Fitting a minibinder to an anti-sigma factor antagonist

How can a small protein satisfy the backbone of an exposed strand while also covering aromatic side chains that lie among charged ones? That is the problem at this site on an anti-sigma factor antagonist from Acidobacteriota. The 90-residue starting binder approaches it with its fourth strand and second helix. Every structure and binding effect here comes from computational prediction, with nothing measured.

Target sequence: MRITARFADDIAIVSLSGKFLAGSDGPYLRQKVKDFIDAGTKKLVIDFADVPYIDSTGLGFLAGTRVTAQNASVRMVLSNINVHVRKILDDVKLSQFFVIAPDEAAALAKVNELEPATPDSPPEAAAPKPRGRKAAANPTEPS

Starting binder: SQEVLKEIKRIAEENGFKAEIKGDFVYIKIKGYYYDEDEGKIKEVIIDMRVDRREVTVEIGELPEQLINIEMKDIIRLAQLFVELLRADN

Modelled complex:
Amino acid sequence: MRITARFADDIAIVSLSGKFLAGSDGPYLRQKVKDFIDAGTKKLVIDFADVPYIDSTGLGFLAGTRVTAQNASVRMVLSNINVHVRKILDDVKLSQFFVIAPDEAAALAKVNELEPATPDSPPEAAAPKPRGRKAAANPTEPS
Amino acid sequence: SQEVLKEIKRIAEENGFKAEIKGDFVYIKIKGYYYDEDEGKIKEVIIDMRVDRREVTVEIGELPEQLINIEMKDIIRLAQLFVELLRADN
Repeated sequence: MRITARFADDIAIVSLSGKFLAGSDGPYLRQKVKDFIDAGTKKLVIDFADVPYIDSTGLGFLAGTRVTAQNASVRMVLSNINVHVRKILDDVKLSQFFVIAPDEAAALAKVNELEPATPDSPPEAAAPKPRGRKAAANPTEPS
Repeated sequence: SQEVLKEIKRIAEENGFKAEIKGDFVYIKIKGYYYDEDEGKIKEVIIDMRVDRREVTVEIGELPEQLINIEMKDIIRLAQLFVELLRADN
């Protein structure tokens, strides 16, 4: 899988080319998105126009990448998802997990509309949970 | 404008990269070095950057995960700087 980046205004557009397979492609994309985040990118479009196929493990890496982006307040939109990739997303019930646009123009408009804290970051999401049963309740674990 | 393209070329050259203006474009070649474990030696790779009107393109390809002399985030920051210079010119 090859990556080309385009930068226009305050948006990074990451175009992927070739099959998206779990072997090295998922970790590679995850690292490159981290590089964009570390460089200060806040608006990210990932373009799938030249991606004919993705396997289920590759979708797992893509989902993890979206969580990482959201935790860093980076808006992420996927563009040009073909019918084969869309079917795989639907089959594993991840279609609603991503913000998807039909083409680049729509993706650029959408990434400008999104709020940095999308649905996974409500202020009250961390409901209280019992903390008194942590593993260190006088642990047998030294150092 | 040609003045902003000349400034972009100067900044790229001050960073040690080769840069050429061709028409309304600036073509920048960034030389990276990496350790090739299979061959047991240091090798080089060229990262192409093209500056165009209001857009910067970087060919990332299948670059090694880490380069010795340059971090990918610094290339991205440079591209973002050039986009800002292009916007300020208009």

Each step mutates the binder and is compared with the parent sequence, the best design up to that point.

1. E55T changes a loop glutamate that forms a salt bridge with target R6. Is predicted binding tighter, looser or the same? Result: About the same, so the parent sequence stays. T55 gives up R6 and rests against target A8, suggesting that this salt bridge is dispensable.

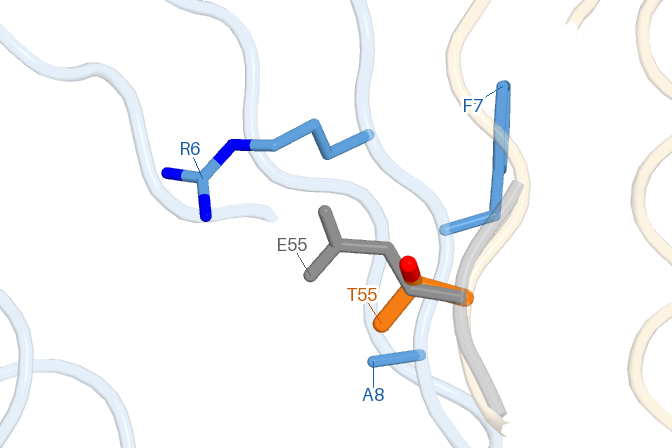
E55T beside target R6, F7 and A8, with the old side chain gray, the new one orange and target residues blue. Only one of the repeated predictions is pictured each time, with dashes for its possible hydrogen bonds; the description keeps to bonds found in a majority of the models.

2. G61A+E62D alters a loop where G61 makes backbone hydrogen bonds to target I3 and Y28, and E62 grazes target M1, R2 and Y28. True or false: variant and parent sequence are predicted to bind about equally? Result: False; the variant is predicted to bind worse and is dropped. A61 keeps the I3 bond and meets R2, but the Y28 bond disappears, as does binder E59's packing against target T4. The loop may need glycine's flexibility, though E62D could also contribute.

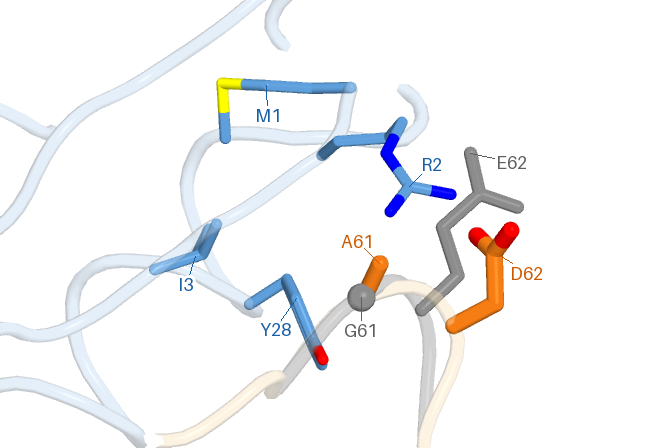
G61A+E62D with target M1, R2, I3 and Y28.

3. R87Q replaces an arginine of the second helix that pairs with the charge of target D9. Would it be expected to mature affinity? Result: No, predicted affinity stays flat, and R87 is retained. Q87 hydrogen-bonds to D9, so a neutral polar partner appears to suffice.

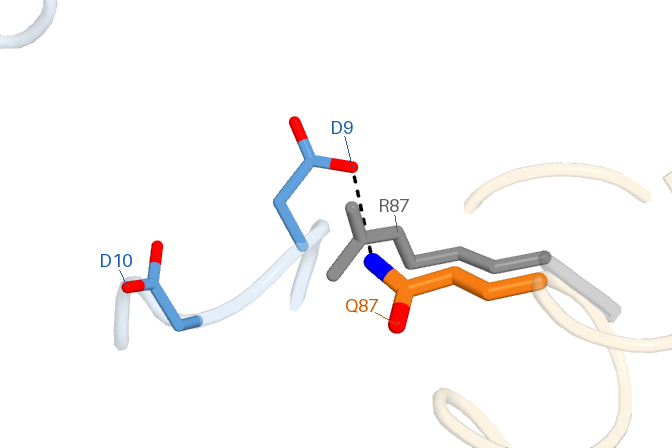
R87Q with target D9 and D10.

4. V83T puts a hydroxyl on a helix residue lying against target F7, A8 and D9. Does it compromise modelled recognition? Result: No, modelled recognition is essentially unaffected, and the parent sequence stands. T83 touches the same three residues, probably because threonine closely copies valine's branched shape.

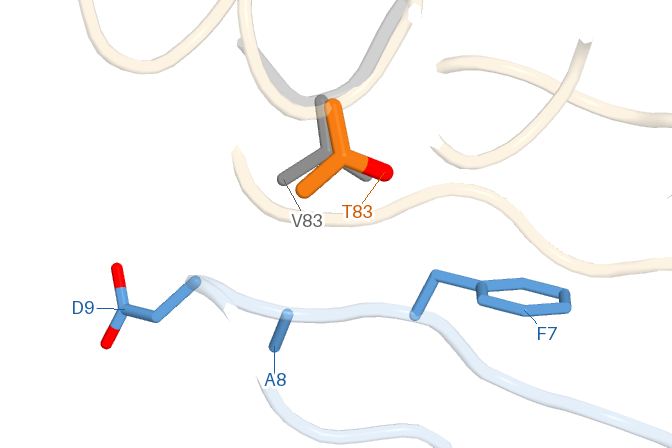
V83T with target F7, A8 and D9.

5. V58Q falls in the fourth strand, where valine pairs its backbone with target A5 and touches target F7. What is the predicted verdict: tighter, looser or unchanged? Result: Far looser, and it is discarded. The model finds no reliable placement for the binder. A longer, polar side chain plausibly fits poorly beside the F7 ring.

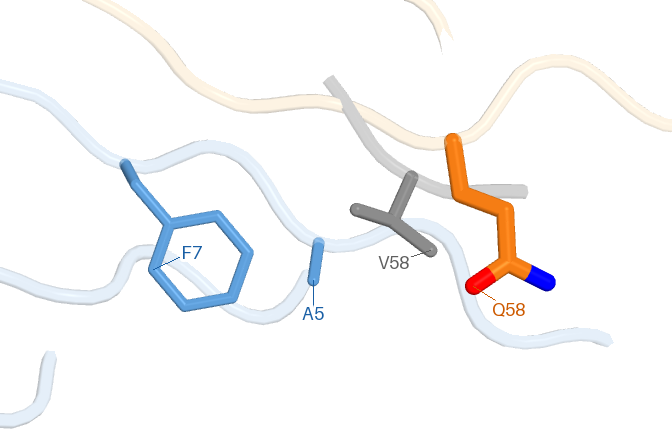
V58Q overlaid on the earlier design's pose, with target A5 and F7.

6. R77W+A79W changes two helix residues: R77 hydrogen-bonds to the backbone of target D38 and touches A39, while A79 contacts target F7. Is it true that the variant and parent sequence bind about equally in the model? Result: False; predicted binding is much worse, and the pair is rejected. No dependable binding geometry emerges. Crowding at position 79 or loss of the arginine's hydrogen bond could be responsible.

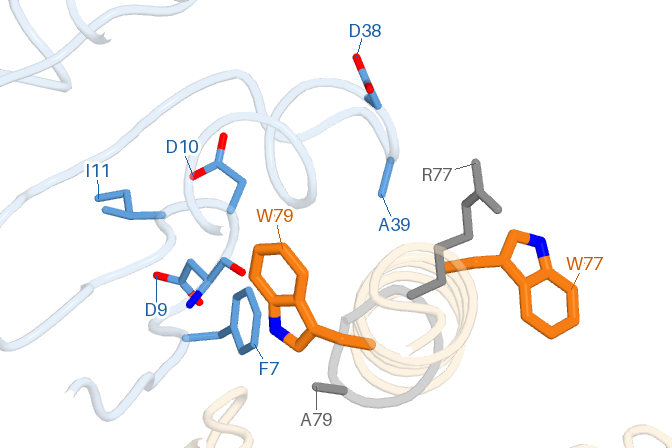
R77W+A79W with target F7, D9, D10, I11, D38 and A39.

7. R54L+Q66D affects two loop residues, R54 only brushing target F7 and A8, and Q66 making no lasting contact. Does the pair count as affinity-maturing in the prediction? Result: Yes, predicted affinity improves, and both mutations enter the parent sequence. L54 still only brushes the same residues, and D66 has no stable partner. The contacts do not explain the gain, and neither mutation can be credited alone.

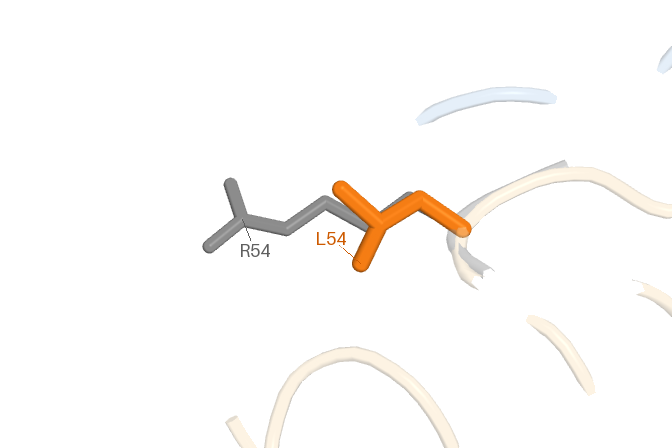
R54L, with no target residue near enough to draw.

8. K31I+Q80F combines a change at binder K31, in the second strand and without regular target contact, with one at helix residue Q80, which touches target F7 and hydrogen-bonds to T41. Is recognition predicted to suffer? Result: Yes, modelled recognition is compromised, and neither is kept. F80 spreads across target F7, D10, I11, A12 and T41, but its ring cannot supply the hydrogen bond. That loss may outweigh the extra coverage, although I31, still away from the target, might affect the binder's fold.

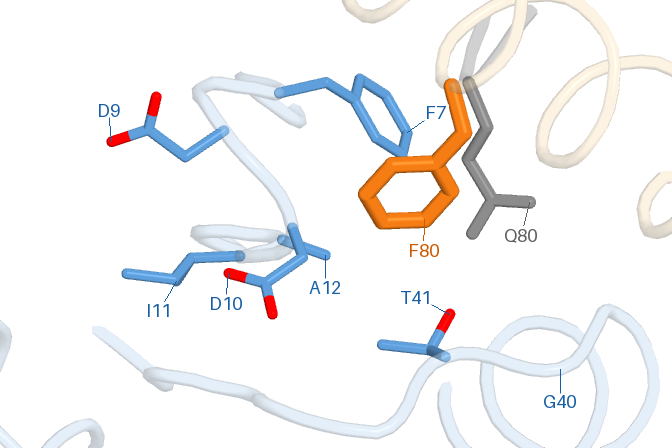
Q80F with target F7, D9, D10, I11, A12, G40 and T41.

9. E59A+R87M removes two charges. In the parent sequence, strand residue E59 forms a salt bridge with target R2 and a hydrogen bond with T4, while R87 pairs with target D9. Should the model show tighter, looser or similar binding? Result: Much looser predicted binding, so the parent sequence stays. The complex has no trustworthy arrangement. Step 3's tolerance casts suspicion on E59A, but methionine also lacks the hydrogen bonding that Q87 offers.

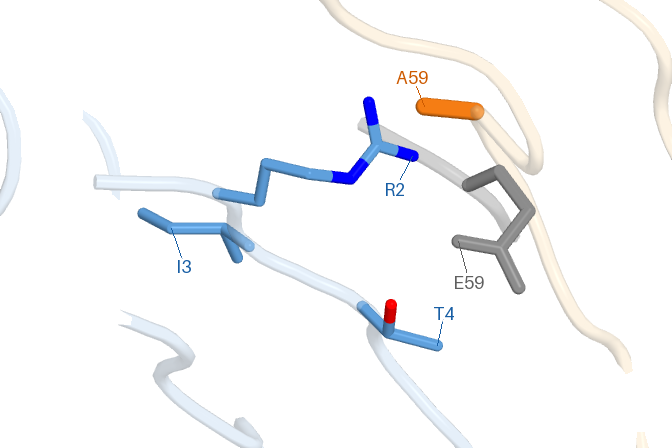
E59A overlaid on the earlier design's pose, with target R2, I3 and T4.

10. E55F+I76M replaces the loop's salt bridge to target R6 and a helix isoleucine nestled among target F7, D35, F36 and A39. True or false: computed binding is about equal to the parent sequence's? Result: False; it is computed to be far worse, and the variant is set aside. Its position on the target is uncertain. Since step 1 spares the salt bridge without harm, phenylalanine's bulk or the loss of isoleucine's branched fit seems a likelier cause.

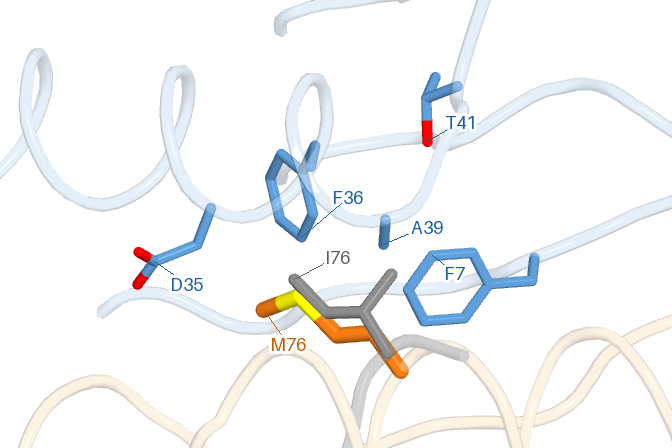
I76M with target F7, D35, F36, A39 and T41.

11. I76V+R77M shortens that same isoleucine and replaces its neighbor, which bonds to the backbone of target D38 and touches A39. Would this mature predicted affinity? Result: No, predicted affinity erodes sharply, and both are dropped. V76 no longer reaches target D35, and M77 keeps only the A39 contact. Binder D66 gains a salt bridge with target K32, but binder I60, G61 and K73 lose contacts with target K32, Y28 and D38, respectively. The two changes together may unseat the helix.

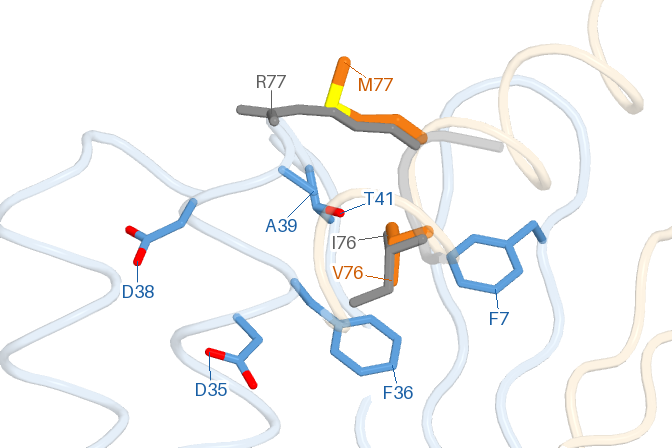
I76V+R77M with target F7, D35, F36, D38, A39 and T41.

12. I60G+R87F changes the partner of target D9 along with strand residue I60, which pairs its backbone with target I3 and lies against I3, K32 and F36. Does modelled recognition deteriorate? Result: Yes, severely in the prediction, so the parent sequence remains. No convincing complex forms. Glycine probably leaves a hydrophobic gap and loosens the strand, while phenylalanine offers D9 no polar partner.

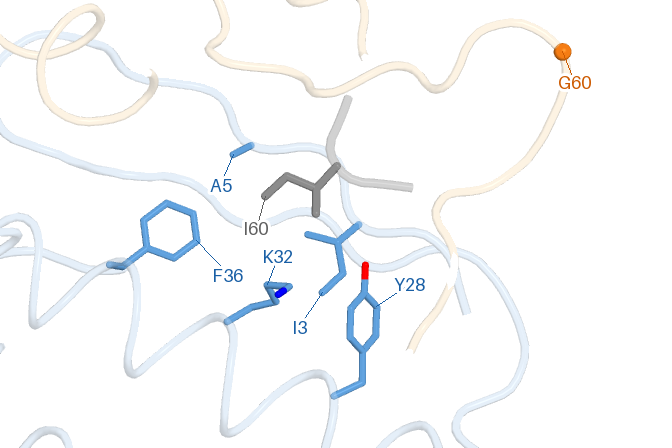
I60G overlaid on the earlier design's pose, with target I3, A5, Y28, K32 and F36.

13. I60T+A79V makes the side chain facing target I3, K32 and F36 smaller and polar, and enlarges the helix alanine next to target F7. Is the forecast tighter, looser or the same binding? Result: The forecast is far looser, and neither is adopted. The model cannot place the binder with confidence. With steps 6 and 12, this suggests that 60 wants hydrophobic bulk and 79 little volume, though neither is tested alone.

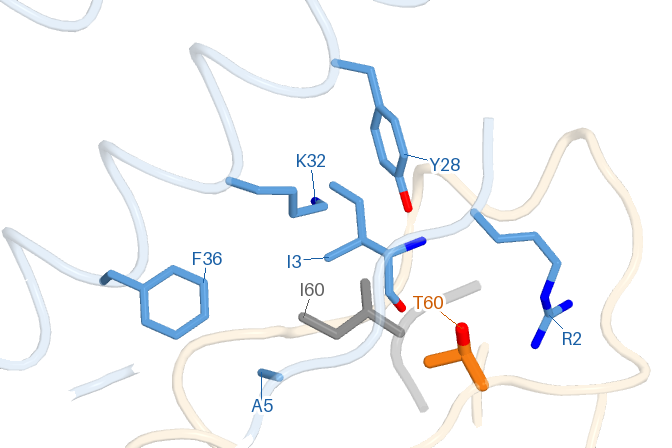
I60T overlaid on the earlier design's pose, with target R2, I3, A5, Y28, K32 and F36.

14. E59V+E62I swaps two glutamates for hydrophobic residues: strand residue E59 bonds to target R2 and T4, and loop residue E62 now leans against R2. Is the claim of roughly equal predicted binding true? Result: False; the variant is predicted to bind much worse and is discarded. V59 only skims target R2, I3 and T4, while I62 touches M1. Stripping both negative charges from around an arginine is a plausible cause.

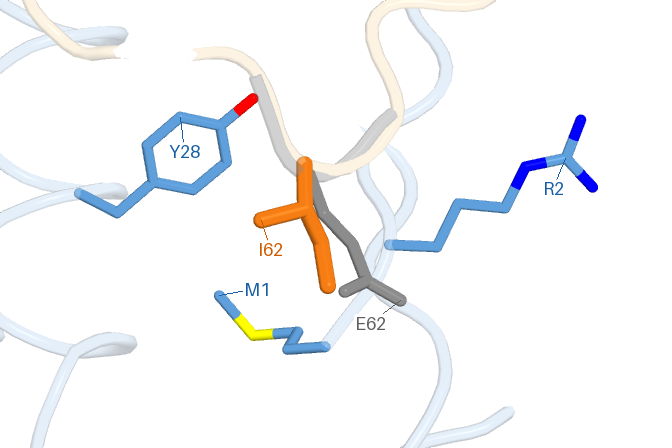
E62I with target M1, R2 and Y28, the old binder overlaid on the new pose.

15. Q80S shortens the helix glutamine that contacts target F7 and hydrogen-bonds to T41. Is this expected to be an affinity-maturing mutation? Result: No, expected affinity falls steeply, and Q80 stays. S80 hardly reaches F7 and loses the T41 bond. Polarity without length appears inadequate here.

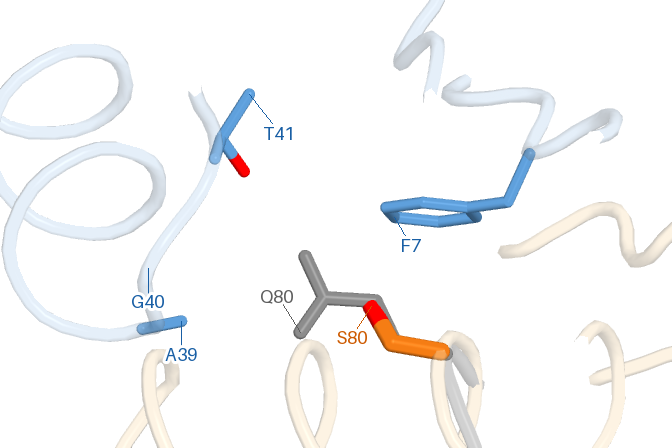
Q80S with target F7, A39, G40 and T41.

16. Q80W puts tryptophan in place of the same glutamine beside target F7 and T41. Does it compromise recognition in the model? Result: No, predicted recognition improves, and W80 joins the parent sequence. It covers target F7, D10, I11, A12 and T41, as phenylalanine does, yet also hydrogen-bonds to T41. An indole's combination of broad surface and NH donor likely explains the difference. The gain comes despite losing binder K73's contact with target A39, V83's with A8, and R87's salt bridge with D9.

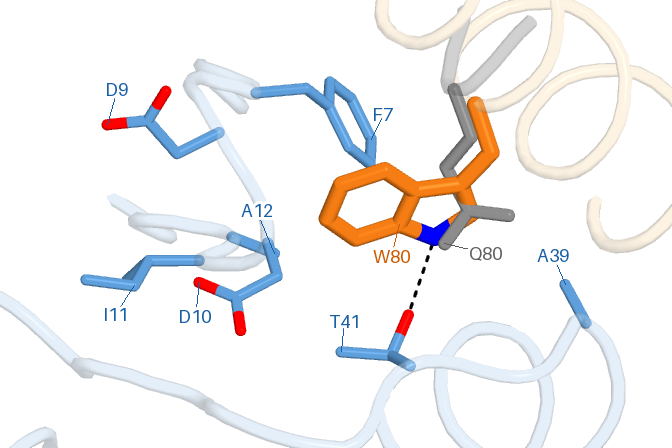
Q80W with target F7, D9, D10, I11, A12, A39 and T41.

17. V58A trims the strand valine that pairs with target A5 and touches F7. Does the prediction say tighter, looser or no different? Result: Tighter in the prediction, and A58 is kept. The binder shifts: A58 now pairs its backbone with F7 while still touching the ring, and binder I60 pairs with A5 and also meets F7. Binder T57 reaches target A8, while E55 loses R6 and A8. A small nonpolar side chain apparently lets the strand settle two residues along, an option the longer glutamine of step 5 may lack.

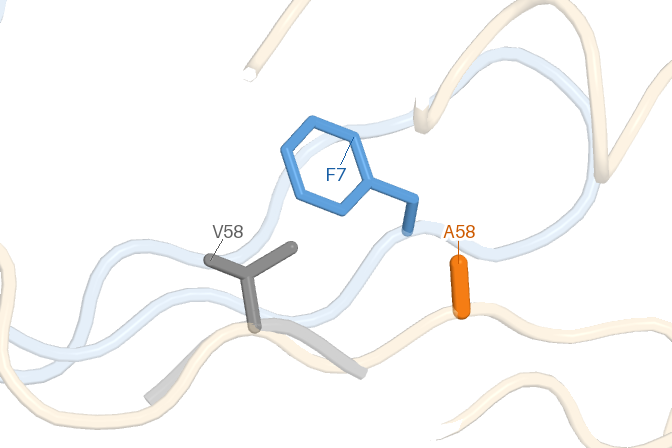
V58A with target F7, the old binder overlaid on the new pose.

The best design overall carries R54L+V58A+Q66D+Q80W. It is predicted to bind far better than the start, with a confidently modelled interface.

Final binder: SQEVLKEIKRIAEENGFKAEIKGDFVYIKIKGYYYDEDEGKIKEVIIDMRVDRLEVTAEIGELPEDLINIEMKDIIRLAWLFVELLRADN

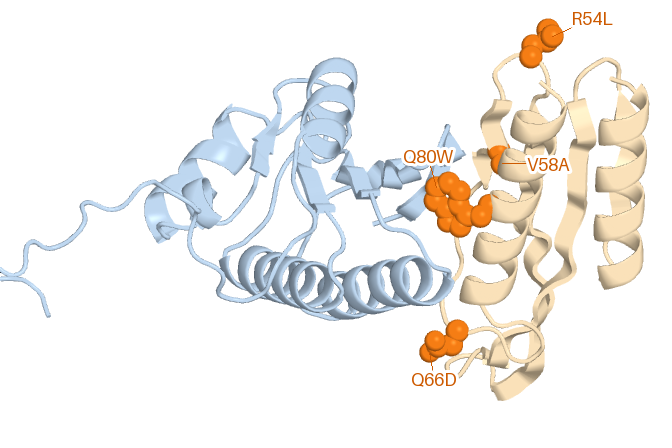
The whole final complex, target pale blue and binder pale orange, with side chains that differ from the start as orange spheres.

What does this target want from a binder? The predictions favor backbone pairing along its strand, with binder A58, I60 and L63 bonding to target F7, A5 and I3. Target F7 is the hydrophobic hub, surrounded by binder positions 58, 60, 76, 79, 80 and 83. Small nonpolar residues suit 58 and probably 79, isoleucine appears to suit 60 and 76, and 80 does best with tryptophan, which combines coverage with a hydrogen bond to target T41. Binder L63 also covers target K32 and F36.

At the rim, the models favor keeping binder R77 for the backbone of target D38, acidic side chains near target R2, and a polar partner at 87 for target D9, whose salt bridge returns in the final complex. Positions 55 and 83 tolerate threonine in the starting design. The predictions argue against a long polar residue at 58 or a short one at 80 and, less certainly because those mutations come in pairs, against enlarging 79, shrinking 60 or 76, or replacing G61.